Designing a minibinder against a Lactobacillus YbhB/YbcL family protein

The target is a Raf kinase inhibitor-like protein of the YbhB/YbcL family, from Lactobacillus. Its site is mostly loops, mixing hydrophobic and charged side chains, and we approach it with a 93-residue minibinder. Every structure and change in binding here comes from computation, and none from the laboratory.

Target sequence: MKIEVPTMNGYLFDRYGKFAPADQKIEGKPSRSFPIFVSDVPKDAKALAVYFHDYDSVPVCGFTWIHWLAANLPVKDIPADISQYHQNIDFVQGYNSNISKFLPKDSRPVLGYTGPMPPDKTHNYSLTVYALDHELELKDGYYLNFPLTKVGLYLENSIV

Starting binder: MKKYKIEVEPYDARRFKDKKSYSYYIEIETDDKDEVVSKVKELQEKYGDGYKVFEPSISKRKKGFAVEFYLTVKNKPKKITVEDIKKIIEKYL

Here is the predicted structure of the unmutated complex.
């Protein structure tokens, strides 16, 4: 399986991150999820799952920052803004790191995509897409600690 | 004729690196999302030697909608500009 996110010179576009227009932010957080183009998906795949996180946040705050968890997506290209505008697709989203007890309780949104807002210089982000042979028994507000490793399925990792 | 508000932006398509292809993001603001989606799907069905059109997506706005899609132009015209792509989209809409 191959995945691609549209970038320019290795950078995610402003519309998906810190410099997004104000009408595409929720509580000052970028809410428009980027598209994910998929190809060569295993024929046995029944669903996709998404894990998007800031690995370069560890020196800043001591842990990786989870920007997007989604599961049970259809096995096809993932549209832009699907996190906020589902387009009749029945999928689930997990908590991002705004849920953290170490943040002010007004650190919202906590469900779905919250775009990159690096506090210092440029960060490198990791996007992992899982091709699943069955839908996971999850609901909105699941945490990263769900047993993806117990699913024993296709892992496709992408950079940037 | 009230026209669509069209924005076009180039992007790097890693899968088409070294193939002399050019890739663009297109956003069309409209009050009639179904009409625009239908026309983009017609363009997608004409996929062939000249270009590839990815599945369009819809984003809700405060007023109306945005239809967003990605396009890769093949066959490497030496000088494809954002304005050239915009004109092509305008003619098709």
């Amino acid at each position: 399986m191959k995945i691609e996110v549209p970038t320019m010179n290795g950078y995610l576009f402003d519309r998906y991150g810190k410099f997004a227009p104000a009408d595409q932010k929720i509580e000052g957080k970028p809410s428009r999820s980027f598209p994910i183009f998929v190809s060569d998906v295993p024929k046995d795949a029944k669903a996709l799952a998404v894990y998007f996180h800031d690995y370069d946040s560890v020196p800043v705050c001591g842990f990786t920052w989870i920007h997007w968890l989604a599961a049970n997506l259809p096995v096809k290209d993932i549209p832009a803004d699907i996190s906020q505008y589902h387009q009749n697709i029945d999928f689930v989203q997990g908590y991002n790191s705004n849920i953290s007890k170490f943040l002010p309780k007004d650190s919202r949104p906590v469900l779905g995509y919250t775009g990159p807002m690096p506090p210092d210089k440029t960060h490198n982000y990791s996007l992992t897409v899982y091709a699943l042979d069955h839908e996971l028994e999850l609901k909105d507000g699941y945490y990263l600690n769900f047993p993806l490793t117990k699913v024993g399925l296709y892992l496709e990792n992408s950079i940037v | 004729m009230k026209k669509y508000k069209i924005e076009v932006e180039p992007y790097d398509a890693r899968r088409f690196k070294d193939k002399k292809s050019y890739s663009y993001y297109i956003e069309i603001e409209t009050d009639d999302k179904d009409e625009v989606v239908s026309k983009v799907k017609e363009l997608q069905e004409k996929y062939g030697d000249g270009y590839k059109v990815f599945e369009p997506s819809i984003s809700k706005r405060k007023k109306g909608f945005a239809v967003e899609f990605y396009l890769t132009v093949k066959n490497k015209p030496k000088k494809i500009t954002v304005e050239d792509i915009k004109k092509i989209i305008e003619k098709y809409l």

Is the interaction likely to be reinforced by Arg14Glu + Arg15Glu + Phe54Arg + Ile58Arg? The binder's loop arginines both engage target Glu4, Arg15 through a salt bridge. Its Phe54 rests on target Phe37, and its Ile58 on target Tyr85.

Yes, likely reinforced, and this variant becomes the running best. Arg54 keeps its packing and adds a salt bridge to target Asp77, while Arg58 keeps its own and adds a backbone hydrogen bond to target Gln87. Arginine's long stem and charged tip may suit such mixed surroundings. Both glutamates bond to target Glu4 through their backbones, though Glu15 brings like charges together.

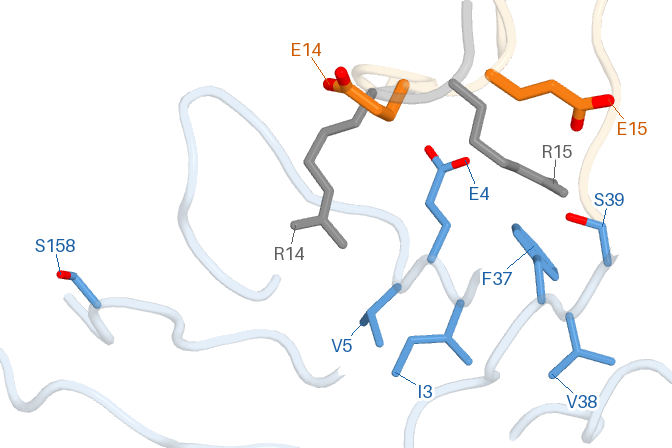
Arg15Glu and Arg14Glu near target Glu4 and Phe37, with old side chains gray, new ones orange and target residues blue. Only one of the repeated predictions is pictured each time, with dashes for its possible hydrogen bonds; some don't hold up in repeat predictions, and the text doesn't count them.

How does Glu9Gln + Pro10Lys + Glu14Arg + Glu68Lys affect recognition of the target? The binder's Glu9 and Glu68 form salt bridges with target Arg15 and Arg32 respectively. Its Pro10 grazes target Met8 and Phe13, and its Glu14 meets target Glu4.

Predicted recognition suffers badly, and no reliable bound arrangement emerges. Removing both acids that pair with the target's arginines is a plausible cause.

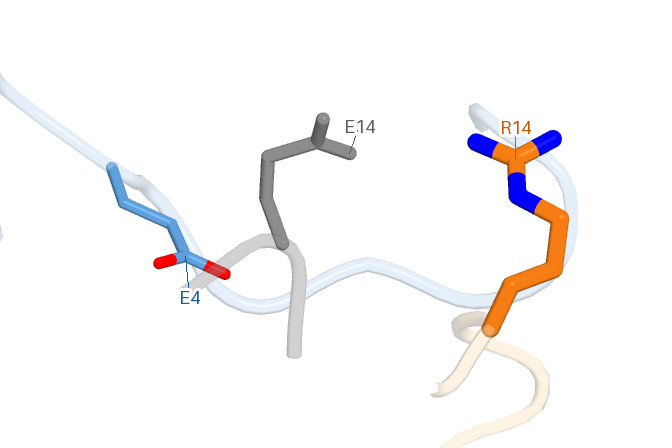
Glu14Arg beside target Glu4, overlaid on the earlier pose.

What's the likely effect of Tyr11Phe + Glu14Gln + Ser59Thr + Phe65Ile? The binder's Tyr11 lies against target Pro6 and Phe13, and its Glu14 against target Glu4. On neighbouring binder strands, Ser59 hydrogen-bonds to target Asp81 and Phe65 touches target Tyr85.

Likely a large loss in binding. Phe11 and Gln14 preserve the old contacts, but Thr59 loses its hydrogen bond and Ile65 has no steady partner. Those losses may contribute, though they hardly explain so steep a fall.

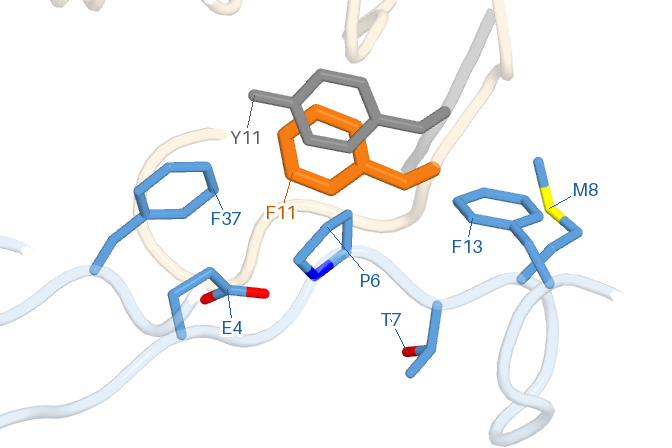
Tyr11Phe among target Pro6, Thr7 and Phe13.

After Tyr11Asn + Lys60Phe + Arg61Ala + Tyr70Phe, how well does this binder bind? Its Tyr11 and Tyr70 together cover target Pro6, Phe13, Pro35 and Phe37, with Tyr70 also hydrogen-bonding to target Arg15 and Tyr16. Its Lys60 brushes target Asp81, and its Arg61 sits near the like charge of target Arg32.

Probably far less well, with no trustworthy placement on the target. Small, polar asparagine seems a poor cover for a hydrophobic patch, and phenylalanine lacks tyrosine's hydrogen-bonding hydroxyl.

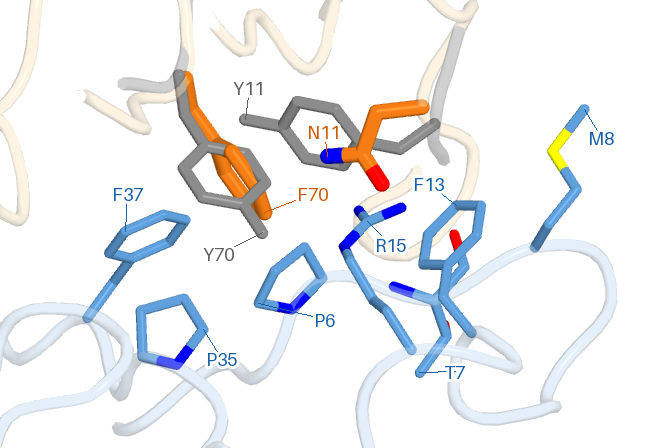
Tyr70Phe and Tyr11Asn near target Pro6, Phe13 and Phe37, overlaid on the earlier pose.

Is Ala13Gly + Tyr70Leu likely to strengthen the interaction? The binder's Ala13 only skims target Glu4, while its Tyr70 spans target Pro6, Pro35 and Phe37 and makes the hydrogen bonds we just met.

No, likely undermined. Leu70 retains only target Phe37, suggesting that hydrophobicity cannot replace the ring's breadth and hydroxyl. Gly13 still skims target Glu4 but may loosen the loop.

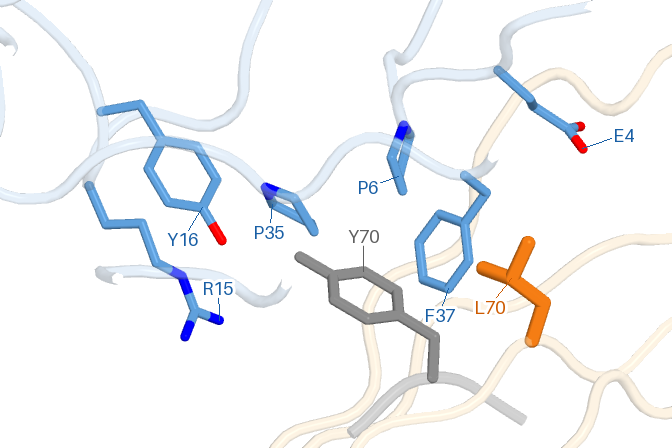
Tyr70Leu beside target Pro6, Pro35 and Phe37.

What does Glu9Lys + Asp12Leu + Glu15Tyr + Ser57Asp do to recognition? The binder's Glu9 pairs with target Arg15, and its Asp12 lies on target Met8 while hydrogen-bonding to the backbones of target Thr7 and Asn9. Its Glu15 bonds to target Glu4, and its Ser57 to the backbone of target Ala80.

Recognition is predicted to suffer greatly, and the model cannot settle on a complex. Lys9 would face a positive charge, and leucine's side chain cannot hydrogen-bond, so either could be responsible.

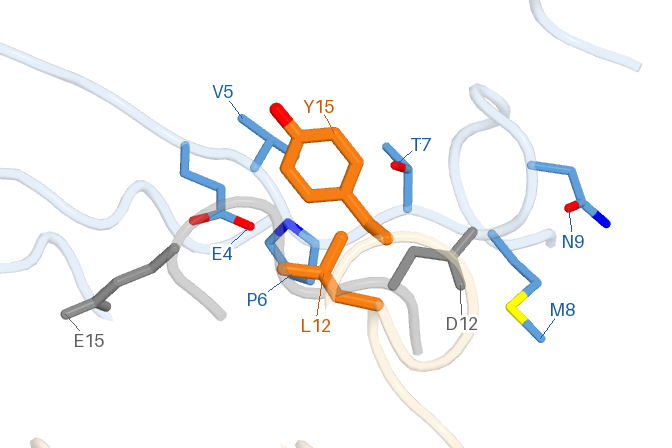
Asp12Leu and Glu15Tyr near target Glu4, Thr7 and Asn9, overlaid on the earlier pose.

What should we expect from Tyr25His + Lys41Arg? The binder's Tyr25, on a strand, leans on target Arg15 and hydrogen-bonds to target Arg32. Its Lys41 sits in a helix without steady target contact.

Likely a gain in binding, and both substitutions join the running best. His25 both touches and hydrogen-bonds to target Arg15, perhaps because the smaller ring places a nitrogen suitably. Arg41 still has no steady partner, although an indirect effect remains possible.

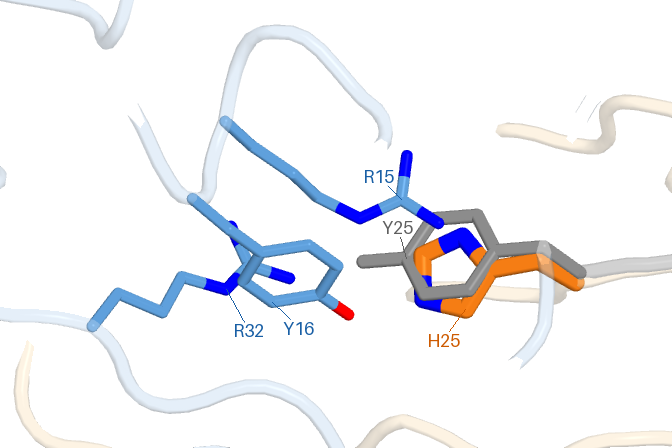
Tyr25His beside target Arg15, Tyr16 and Arg32.

How well does the binder hold on after Glu14Pro + His25Tyr? Its Glu14 touches target Glu4 and bonds to it through the backbone, and its His25 bonds to target Arg15.

Probably less well than before. Tyr25 shifts its hydrogen bond back to target Arg32, and binder residues 14 and 15 both lose their backbone bonds to target Glu4. Proline has no amide hydrogen to donate, so the loop may share the blame with the tyrosine.

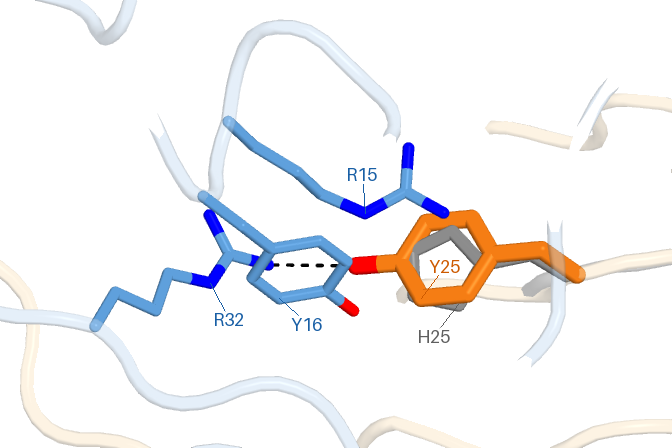
His25Tyr beside target Arg15, Tyr16 and Arg32.

Is the interaction likely to be reinforced by Glu9Gln + Asp12Thr + Arg61Gln + Glu68Trp? The binder's Glu9 and Glu68 pair with target Arg15 and Arg32, its Asp12 bonds to the target backbone, and its Arg61 lies near target Arg32.

No, likely severely undermined, with no dependable docking. Any relief of repulsion at binder position 61 is apparently outweighed, perhaps by the loss of the same acids as before.

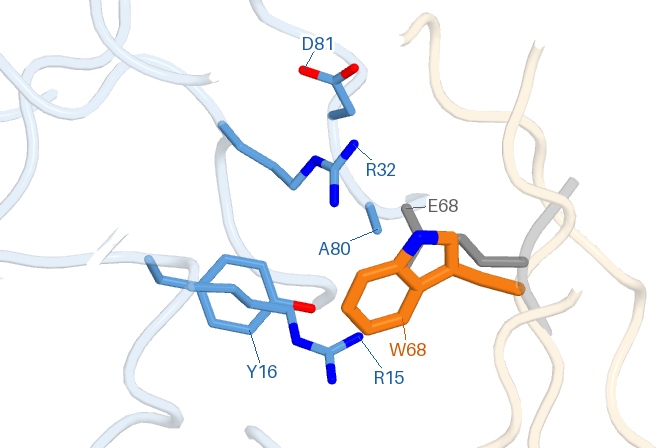
Glu68Trp near target Arg32, Ala80 and Asp81.

How does recognition respond to Tyr11Phe + Glu14Phe + Arg61Lys + Glu68Arg? The binder's Tyr11 covers target Pro6 and Phe13, and its Glu14 meets target Glu4. Its Arg61 and Glu68 both lie by target Arg32.

Predicted recognition suffers heavily, and the binder's position becomes uncertain. Arg68 would turn a salt bridge into repulsion. Tyr11Phe has also appeared in an earlier large loss, so its missing hydroxyl cannot be dismissed.

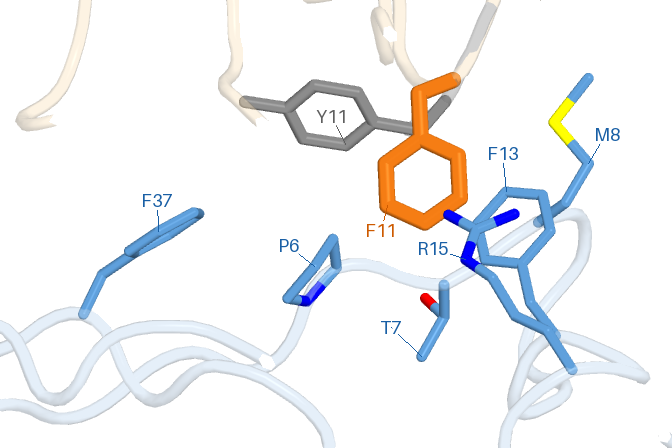
Tyr11Phe near target Pro6 and Phe13, overlaid on the earlier pose.

What's the likely effect of Glu9Leu + Glu27Val + Lys60Gln + Lys62Arg? The binder's Glu9 and Glu27 form salt bridges with target Arg15 and Arg32 respectively. Its Lys60 rests on target Tyr85, and its Lys62 grazes target Asp23.

Likely a large loss in binding. Gln60 adds a backbone bond to target Arg32 and Arg62 settles against target Asp23, but both salt bridges vanish. Leu9 still touches target Phe13, which suggests that packing alone is insufficient there.

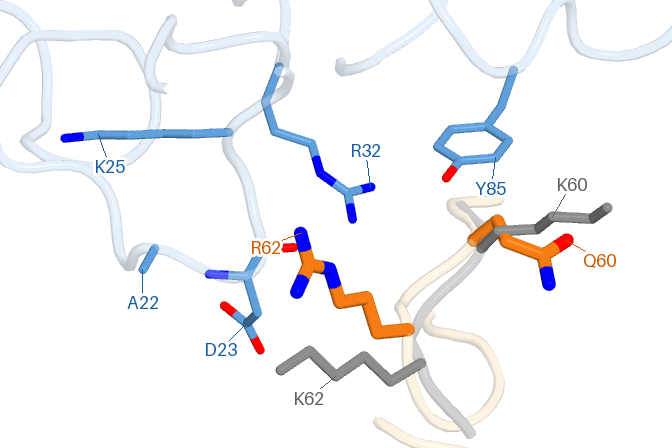
Lys60Gln and Lys62Arg near target Asp23, Arg32 and Tyr85.

After Ala13Ser + Phe16Tyr + Tyr47Leu + Lys60Arg, how well does this binder bind? Its Ala13 skims target Glu4 and its Lys60 rests on target Tyr85. Its Phe16 and Tyr47 have no steady target contacts.

Probably better than before, making this the running best. Ser13 hydrogen-bonds to target Glu4. Arg60 forms a salt bridge with target Asp81, a hydrogen bond to target Ser31 and backbone bonds to target Gln24 and Asp81, while lying against target Gln84 and Tyr85. Its broad guanidinium group seems suited to this polar cluster, though the gain belongs to the whole set. The other two substitutions remain off the interface.

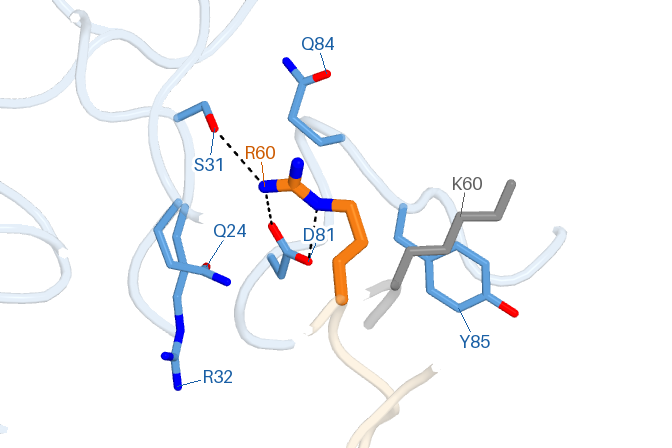
Lys60Arg among target Gln24, Ser31, Asp81, Gln84 and Tyr85.

Is Ser13Tyr + Arg54Ala + Arg61Trp + Tyr70Trp likely to strengthen the interaction? The binder's Ser13 bonds to target Glu4, its Arg54 joins target Phe37 and Asp77, and its Arg61 neighbours target Arg32. Its Tyr70 covers target Pro6, Pro35 and Phe37.

No, likely much undermined, and the binder shifts. Trp70 keeps target Pro6 but trades the others for target Phe13, Arg15 and Tyr16. Tyr13 loses the hydrogen bond, and neither Ala54 nor Trp61 makes steady contact. Added bulk and the lost Arg54 anchor may together displace the binder.

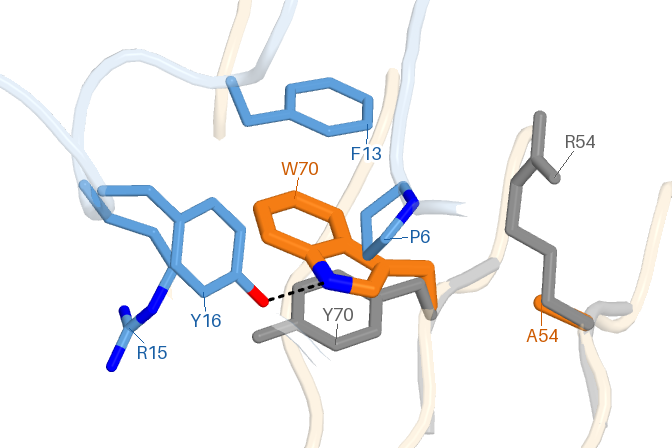
Tyr70Trp and Arg54Ala with target Pro6, Phe13, Arg15 and Tyr16, the old binder overlaid on the new pose.

What happens to recognition with Glu14Pro + His25Tyr + Arg60Lys + Thr72Ile? The binder's Glu14 bonds to target Glu4, its His25 to target Arg15, and its Arg60 to the cluster around target Asp81. Its Thr72 has no steady partner.

Recognition is expected to suffer sharply. Pro14 and Tyr25 give up those bonds, and Ile72 finds no partner either. Lys60 keeps only target Tyr85 and a backbone bond to target Asp81, suggesting that positive charge alone cannot reproduce arginine's network.

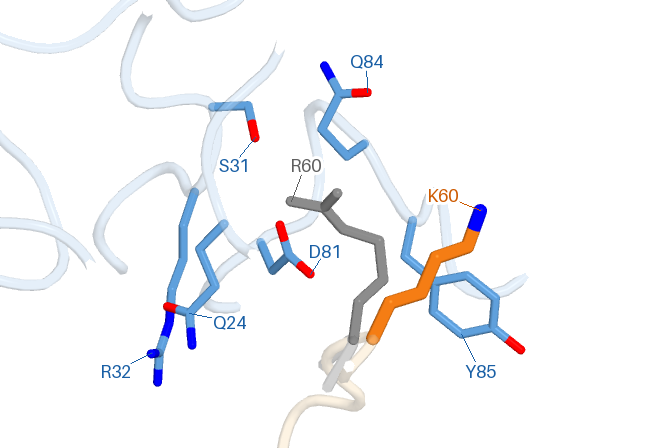
Arg60Lys among target Ser31, Asp81 and Tyr85.

What's the likely effect of Glu14Pro + Glu15Arg + His25Tyr + Arg60Lys? The binder's Glu14, His25 and Arg60 start with those same contacts, while its Glu15 makes a backbone bond to target Glu4 despite their matching charges.

Likely a large loss in binding. The new Arg15 gains a salt bridge to target Glu4 and hydrogen bonds to target Ser39 and the Phe37 backbone, but Lys60 hardly reaches the target. The attractive new pairing apparently cannot offset the three substitutions shared with the previous variant.

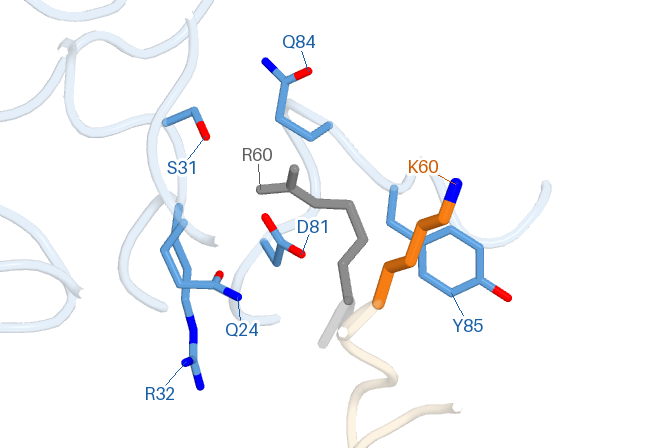
Arg60Lys among target Gln24, Asp81 and Tyr85.

How well does the binder hold on after Tyr11Ile + Glu14Val? Its Tyr11 now spans target Pro6, Phe13 and Phe37, and its Glu14 touches and bonds to target Glu4.

Probably far less well. Ile11 keeps only target Phe13. Val14 touches target Glu4 and Phe37, but binder residues 13 to 15 all lose their hydrogen bonds to that glutamate. These compact, branched side chains may both reduce coverage and distort the loop.

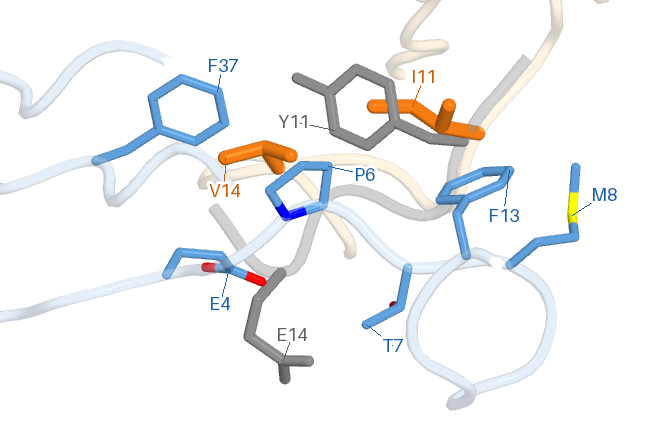
Tyr11Ile and Glu14Val near target Glu4, Pro6, Phe13 and Phe37.

The overall best is therefore the variant that introduces Ala13Ser + Phe16Tyr + Tyr47Leu + Lys60Arg, on top of Arg14Glu + Arg15Glu + Phe54Arg + Ile58Arg and Tyr25His + Lys41Arg. It is predicted to bind far better than the starting design, with a confidently modelled interface.

Final binder: MKKYKIEVEPYDSEEYKDKKSYSYHIEIETDDKDEVVSKVRELQEKLGDGYKVREPSRSRRKKGFAVEFYLTVKNKPKKITVEDIKKIIEKYL

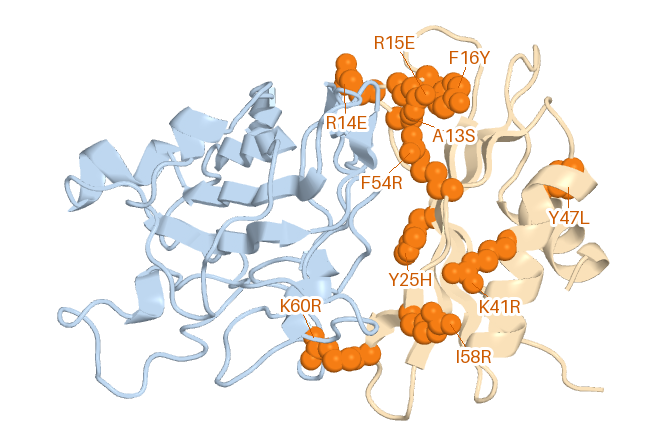
The final complex, with the target pale blue, the binder pale orange and side chains that differ from the start as orange spheres.

What, then, does this target want? Since substitutions always come in groups, each preference is an inference. The predictions favor tyrosines at binder positions 11 and 70 over the target's Pro6, Phe13, Pro35 and Phe37. They favor binder acids at 9, 27 and 68 facing target Arg15 and Arg32, with histidine at 25. In the binder's loop, they favor Asp12 against the target backbone and Ser13, Glu14 and Glu15 hydrogen-bonding to target Glu4. They also favor binder arginines at 54, 58 and 60, which pack on the target's aromatic rings while bonding to target Asp77, Gln87 and Asp81 respectively.

The predictions disfavor neutralising or reversing the acids that face the target's arginines, replacing either central tyrosine, putting proline or valine at binder position 14, and returning position 60 to lysine.